The starting design is a nanobody directed at a DUF1488 domain-containing protein from Paraburkholderia.

Target sequence: MSSHLLIWAAVSHNSDGVVFQVRIAHGLQRFYVSRRVLEDVFDLERRASDARQLELFYQSLERIQVRASKKRSIASSDTVALLTTDFIPSGKKDSRSDLHTAARSAM

Starting nanobody sequence: QVQLVESGGGLVQAGGSLRLSCAASGFISNISLMAWYRQAPGKEREWVAAIFFATNSTKYADSVKGRFTISRDNAKNTVYLQMNSLKPEDTAVYYCYVGVGDEWWGQGTQVTVSA

This is the structural model for those sequences.
């Protein structure tokens, strides 16, 4: 249950990641994913061009939007930064997925 | 199918150290991250540490920063958690996690820290 409609995306000033805006249930929310996050989480090569940053962002859009949907700000700033730690699952159970237990999946 | 084998847990006195290991095997390619989680009795499972395979970037929960270190063997799909200055509140079952598109969990290894 994390359907966000992407409105636009653009590389940030100084070529340091991607800023994007999505439509959420009650309006619009702007997010930012830095070059470092693209490198750490999505394997962006060093010294990647603006075009390459945007290309990788679109290739990774589903994963990015899933995490963005879980990190909106209700009463705060115009832009929510997605951090590397936002791409680490919380570990608590939710209704979204069945987590695999390696030892039990052998059956 | 992914297999995860955790080892290294045990009983240790407060202030002591343990080193956990997790080896991932089976059909695994393109690991994005491996991580450690823990679950104490009556509590939700919580994230402890992670290492992202693209850059070897490491991240830690605030409660373990400066005491725990995650590392990996670059030649193997194996990660380690060095746990120093252990406290009774670190007592938990520790679970290995691997992200390879899907999410896979080990069966856990018990760490008990006595006062």
């Amino acid at each position: 249950m994390s359907s966000h409609l992407l409105i636009w995306a653009a590389v940030s000033h100084n070529s340091d990641g991607v800023v994007f805006q999505v439509r959420i249930a009650h309006g619009l929310q702007r997010f930012y994913v830095s070059r470092r996050v693209l490198e750490d989480v999505f394997d962006l090569e060093r010294r990647a061009s603006d075009a390459r940053q945007l290309e990788l962002f679109y290739q990774s859009l589903e994963r990015i939007q899933v995490r963005a949907s879980k990190k909106r700000s209700i009463a705060s700033s115009d832009t929510v930064a997605l951090l590397t730690t936002d791409f680490i699952p919380s570990g608590k159970k939710d209704s979204r997925s069945d987590l695999h237990t390696a030892a039990r999946s052998a059956m | 199918q992914v297999q995860l084998v955790e080892s290294g847990g045990g009983l240790v006195q407060a202030g002591g150290s343990l080193r956990l290991s997790c080896a991932a095997s089976g059909f695994i390619s393109n690991i994005s991250l491996m991580a450690w989680y823990r679950q104490a009795p009556g509590k939700e499972r919580e994230w402890v540490a992670a290492i992202f395979f693209a850059t070897n970037s490491t991240k830690y929960a605030d409660s373990v920063k400066g005491r725990f270190t995650i590392s990996r063997d670059n030649a193997k799909n194996t990660v380690y958690l060095q746990m120093n200055s252990l406290k009774p509140e670190d007592t938990a079952v520790y679970y290995c996690y691997v992200g390879v598109g899907d999410e896979w969990w080990g069966q856990g290894t018990q760490v008990t820290v006595s006062a």

Residues are numbered sequentially along each chain, without an antibody numbering scheme. All structures are models, and every effect on binding is a prediction drawn from them, not a measurement.

The nanobody engages the target through its framework as well as its loops. Framework residues Y37 and R45 hydrogen-bond to the backbone of a target loop, at P89 and G91 respectively, while the binder's W47, A50 and F52 gather around target I88. In CDR2, T55 and S57 hydrogen-bond to D40 on a target helix. CDR3 and the adjoining W105 lie against target P89, L99, H100 and A102. Each variant is compared with the parent sequence, the best design up to that point.

## Variant 1: L33V

L33, in the binder's CDR1, only grazes target F87. With valine there, the nanobody is predicted to bind much worse, and no reliable pose emerges. So light a contact hardly explains the loss, though leucine may also support neighboring binder residues.

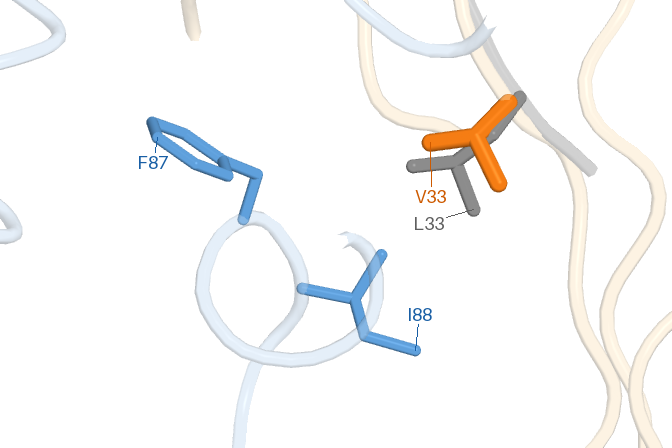
L33V near target F87 and I88, with the old side chain in gray, the new one in orange and target residues in blue. Throughout, dashed lines are the polar contacts of just the one model drawn; the discussion ignores those that don't recur across predictions.

## Variant 2: S32G

The neighboring CDR1 residue, S32, has no consistent contact with the target. The glycine variant is predicted to bind far worse and cannot be placed with confidence. No lost contact accounts for this, but glycine may make the loop too flexible.

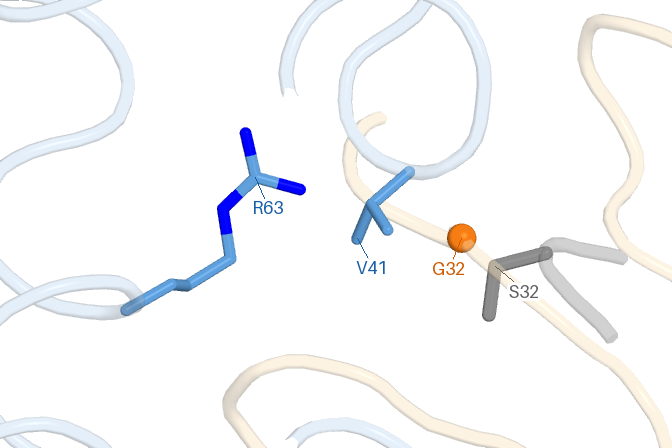
S32G with target V41 and R63.

## Variant 3: Y97I

Y97, at the base of the binder's CDR3, rests against target P89. Isoleucine is predicted to bind much worse, leaving the pose uncertain. Aromatic rings stack well against proline, and a branched aliphatic group probably cannot offer the same flat surface.

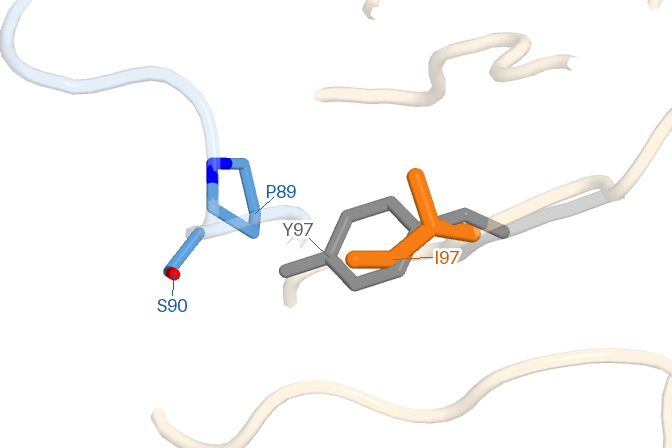
Y97I beside target P89 and S90.

## Variant 4: T55Y

T55 in CDR2 touches target E39 and D40 and hydrogen-bonds to the latter. This variant is predicted to bind worse. Tyrosine keeps the E39 contact, reaches target D43 and R46, and hydrogen-bonds to the backbone of L44, but it leaves D40. The new contacts apparently do not make up for threonine's close polar fit.

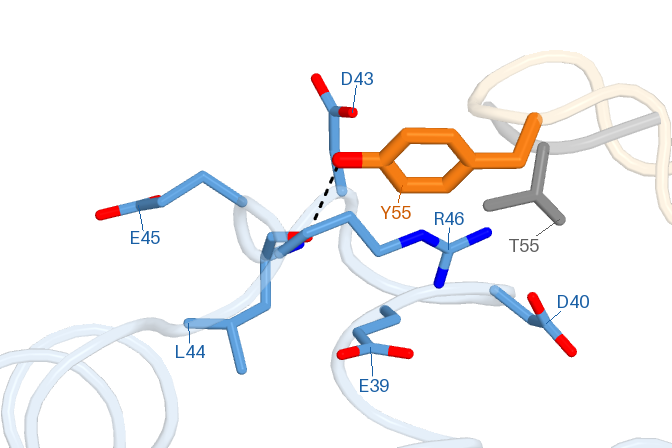
T55Y among target E39, D40, D43, L44, E45 and R46.

## Variant 5: E103N

The binder's E103, in CDR3, lies against target P89 and L99. Predicted binding is worse with asparagine, which only brushes target P89 and H100. The loss of reach, of negative charge, or of both may be responsible.

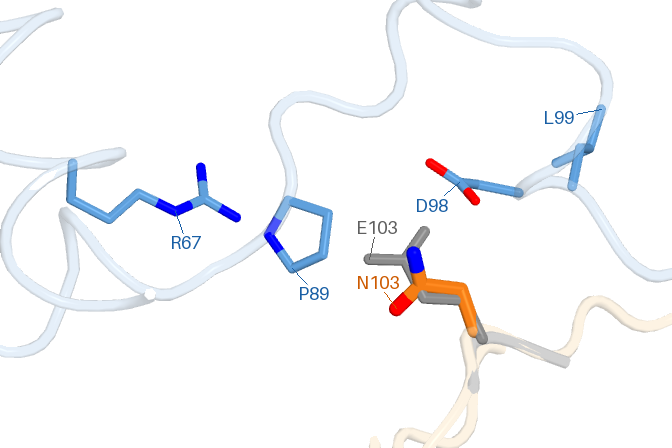
E103N with target R67, P89, D98 and L99.

## Variant 6: I31H

I31 in CDR1 makes no lasting contact with the target. The histidine variant is predicted to bind about as well as the parent sequence, and the change is not kept. Histidine skims target V41, F42, D43 and R63, and the pose shifts. The binder's L33 and K59 gain contact with target I88, while S57 loses its hydrogen bond to target D40 and E103 leaves target L99. These gains and losses may roughly cancel.

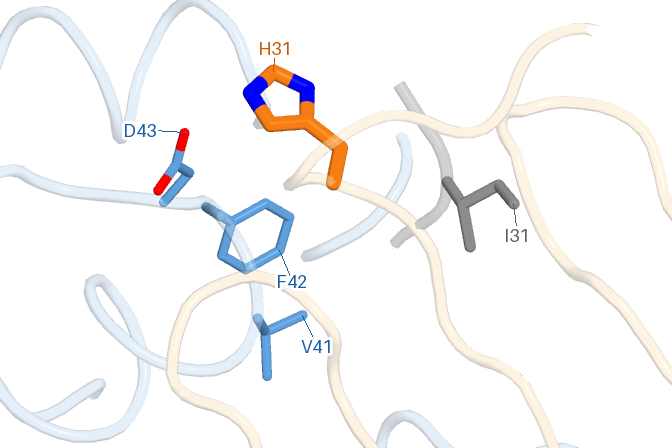
I31H near target V41, F42 and D43, with the old binder superimposed on the new pose.

## Variant 7: E103F

Phenylalanine replaces the CDR3 glutamate that contacts target P89 and L99. The variant is predicted to bind far worse and has no dependable pose. Although those neighbors are nonpolar, target R63 and R67 are also nearby, so a flexible acid plausibly suits the site better than a rigid ring.

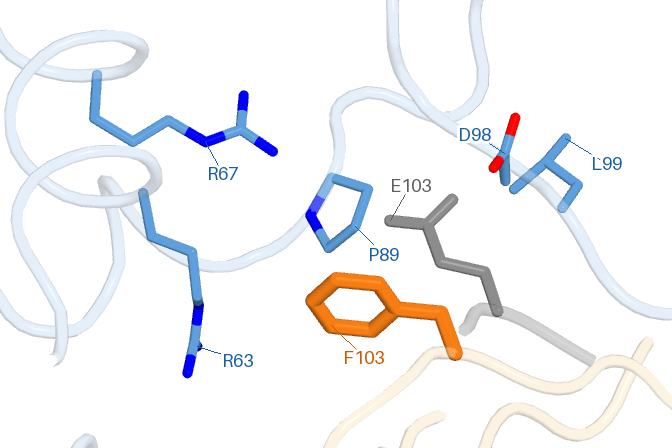
E103F with target R63, R67, P89, D98 and L99.

## Variant 8: Y97V

Valine takes the place of the binder tyrosine that leans on target P89. Predicted binding is much worse, and the model settles on no clear arrangement. As with isoleucine, hydrophobicity alone seems a poor substitute for the ring.

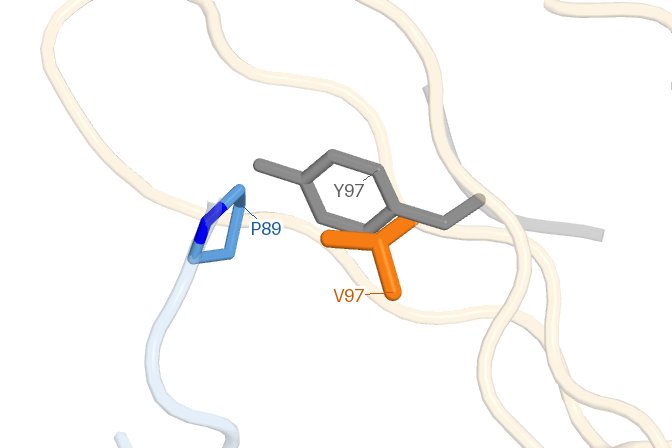
Y97V beside target P89.

## Variant 9: S57N

S57 in CDR2 hydrogen-bonds to target D40. Asparagine leaves predicted binding essentially unchanged, so serine stays. The amide keeps the hydrogen bond and nestles against D40, while the binder's E103 loses contact with target L99. One small polar group seems to serve as well as the other.

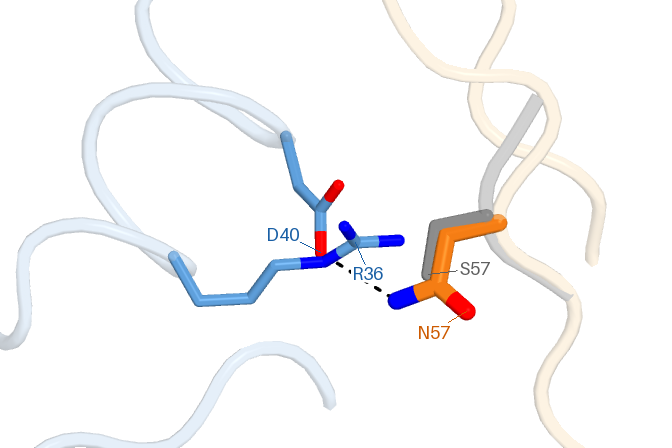
S57N with target R36 and D40.

## Variant 10: Y97D

This change exchanges the binder's ring against target P89 for a short acid. The nanobody is predicted to bind far worse, with no trustworthy pose. Aspartate probably both forfeits the stacking and puts a charge against a nonpolar surface.

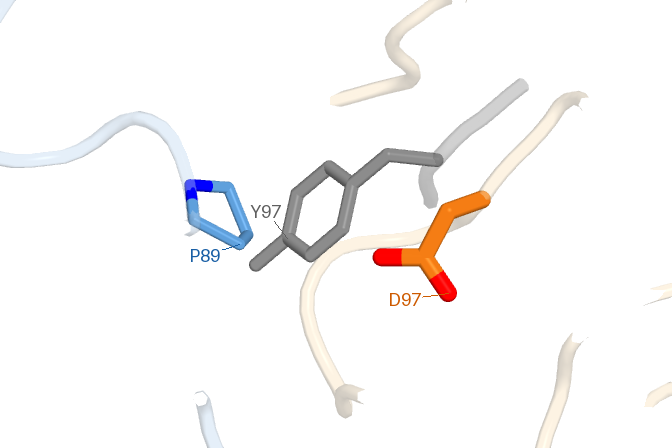
Y97D beside target P89.

## Variant 11: S57L

Leucine replaces the CDR2 serine that hydrogen-bonds to target D40. The variant is predicted to bind better, and S57L enters the parent sequence. Leucine lies across target D40 and T84, suggesting that filling the space between these helical residues is worth more than the hydrogen bond. Elsewhere, the binder's E44 gains a salt bridge to target K92, while T55 and K59 lose contact with target E39 and T84, respectively.

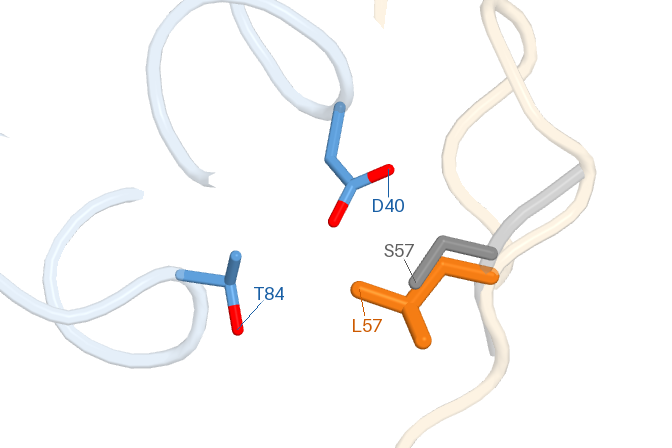
S57L with target D40 and T84.

## Variant 12: L57F

The binder's new L57 touches target D40 and T84. With phenylalanine instead, it is predicted to bind much worse. The ring meets the same two residues, but framework R45 loses its hydrogen bond to the backbone of target G91. The extra bulk may disturb how the whole nanobody sits, although the local contacts do not show why.

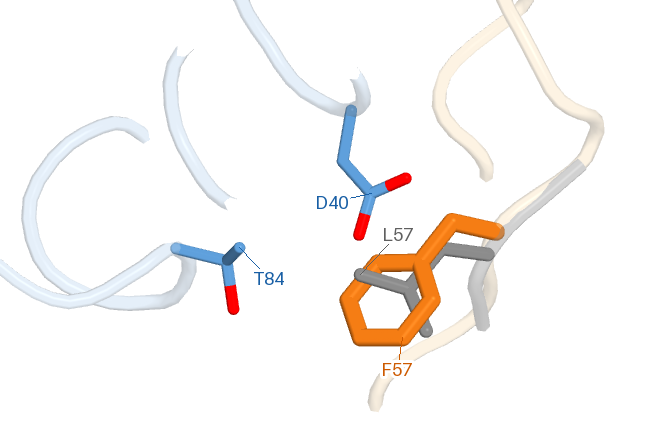
L57F with target D40 and T84.

## Variant 13: S32D

In the current parent sequence, S32 of CDR1 hydrogen-bonds to target R63. Aspartate is predicted to bind better, and S32D is carried forward alongside S57L. The acid sits against R63 and forms a salt bridge, the likely source of the gain. CDR2 also adjusts: F52 reaches target F87, and T55 trades its earlier hydrogen bond with target D40 for one to that residue's backbone. T55 also takes over the target D43 contact from A54, while L57 leaves target T84.

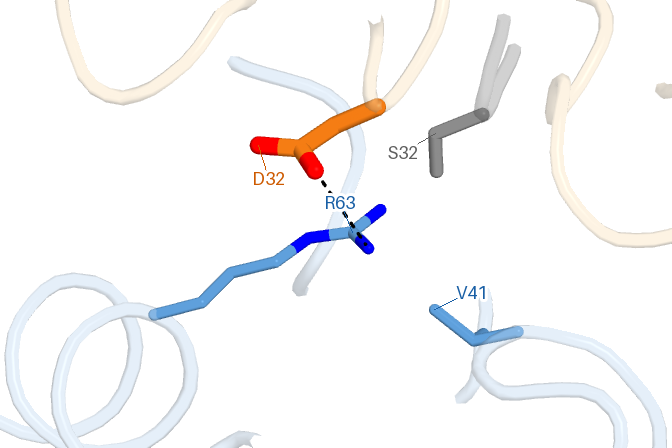
S32D with target V41 and R63.

## Variant 14: L57E

The binder's L57 now rests on target D40 alone. Glutamate here is predicted to bind far worse, and the pose becomes unreliable. Repulsion between the two carboxylates is a likely cause.

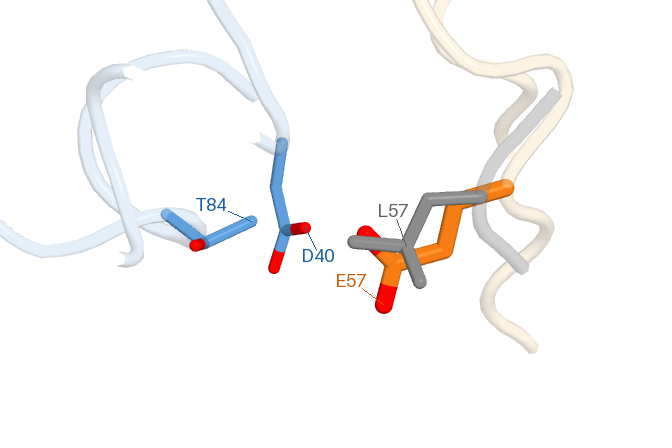
L57E with target D40 and T84.

## Variant 15: L57S

This change removes the leucine next to target D40 and restores the original serine, with D32 retained. The reversion is predicted to bind worse. Serine still touches D40 but forms no hydrogen bond to it, which supports the view that leucine's larger nonpolar surface helps.

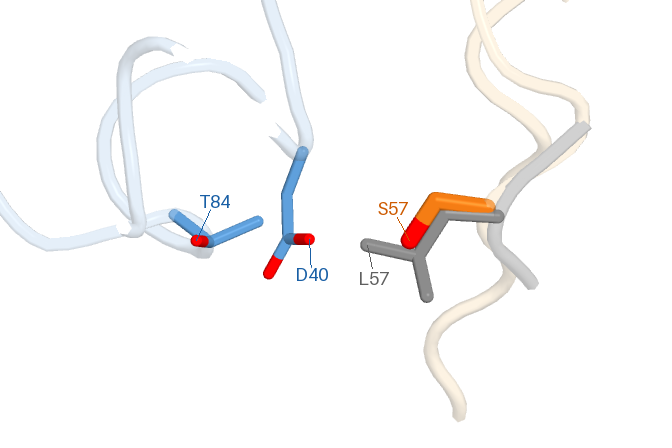
L57S with target D40 and T84.

## Variant 16: D32T

The binder's D32 holds a salt bridge to target R63. Predicted binding is worse with threonine, which makes only glancing contact with the arginine. The CDR2 adjustments that accompanied S32D also reverse. The charge therefore seems to matter both for the local pairing and for how the neighboring loop sits.

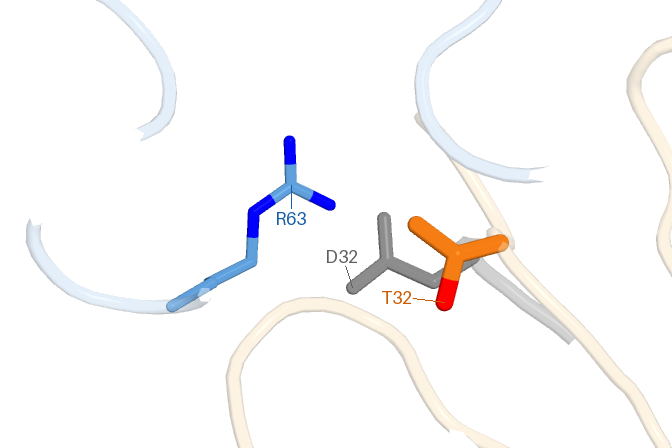
D32T beside target R63.

## Variant 17: Y97S

Serine replaces the CDR3 tyrosine that covers target P89. This variant is predicted to bind worse. The pose shifts, and serine finds no persistent partner, consistent with a need for the ring. The contacts do not explain why the loss is milder than with the other substitutions here.

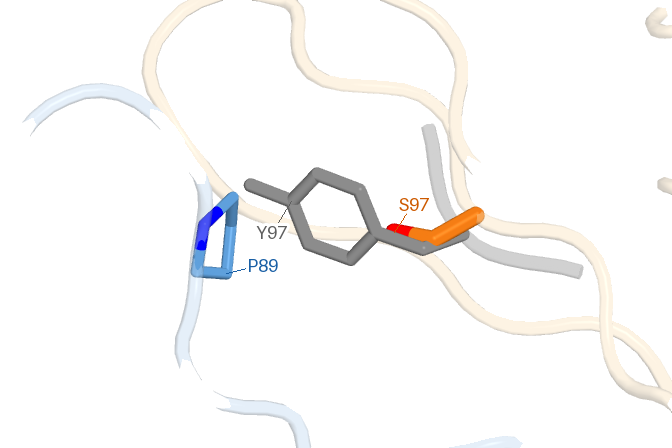
Y97S beside target P89.

## Variant 18: L33V

Valine is tried again at binder position 33, where leucine now lies against target I88. The nanobody is predicted to bind much worse. Valine loses I88 and only grazes target F87, so it is probably too short for this hydrophobic patch.

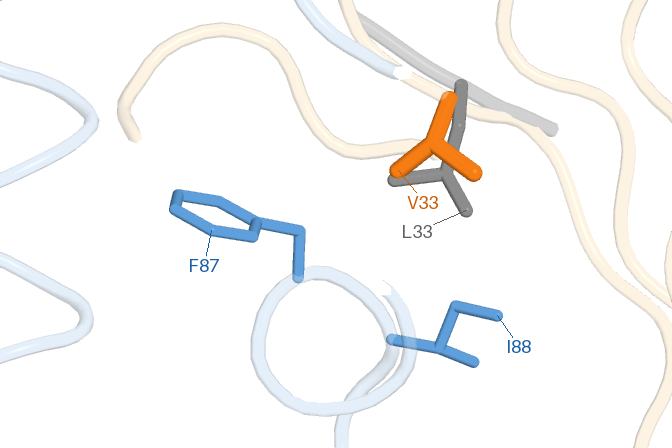
L33V with target F87 and I88.

## What the predictions favor

The best design overall carries S32D + S57L. It is predicted to bind better than the starting nanobody, and its interface is modeled with confidence.

Final nanobody sequence: QVQLVESGGGLVQAGGSLRLSCAASGFISNIDLMAWYRQAPGKEREWVAAIFFATNLTKYADSVKGRFTISRDNAKNTVYLQMNSLKPEDTAVYYCYVGVGDEWWGQGTQVTVSA

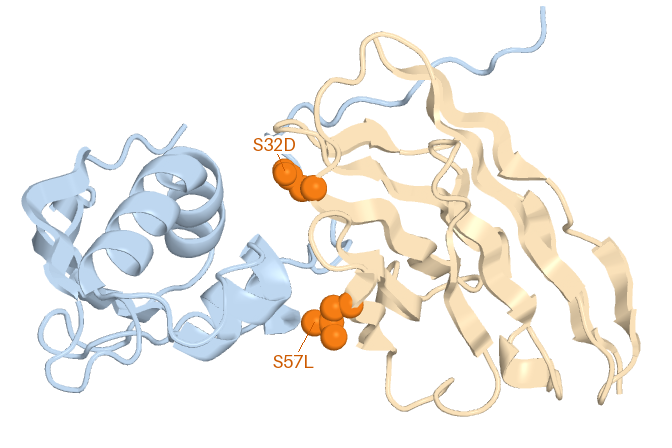
The final complex, with the target in pale blue, the binder in pale orange and side chains that differ from the start as orange spheres.

The modeled interface centers on the target loop from I88 to K92. The binder's L33, W47, A50, F52 and K59 surround I88, Y97 covers P89, Y37 and R45 hydrogen-bond to the loop's backbone, and E44 pairs with K92. Of these, only positions 33 and 97 were varied. The predictions favor leucine over valine at 33, and tyrosine at 97 over branched, acidic or small polar residues.

Toward the target's helical arginines, the predictions favor acids: binder D32 pairs with R63 and, in the final model, E103 with R67. Glycine or threonine at 32 and asparagine or phenylalanine at 103 fare worse. Beside target D40, the models prefer threonine to tyrosine at 55 and a medium-sized aliphatic residue, leucine, at 57. Small polar residues at 57 are tolerated, but a bulky ring or a negative charge there is best avoided.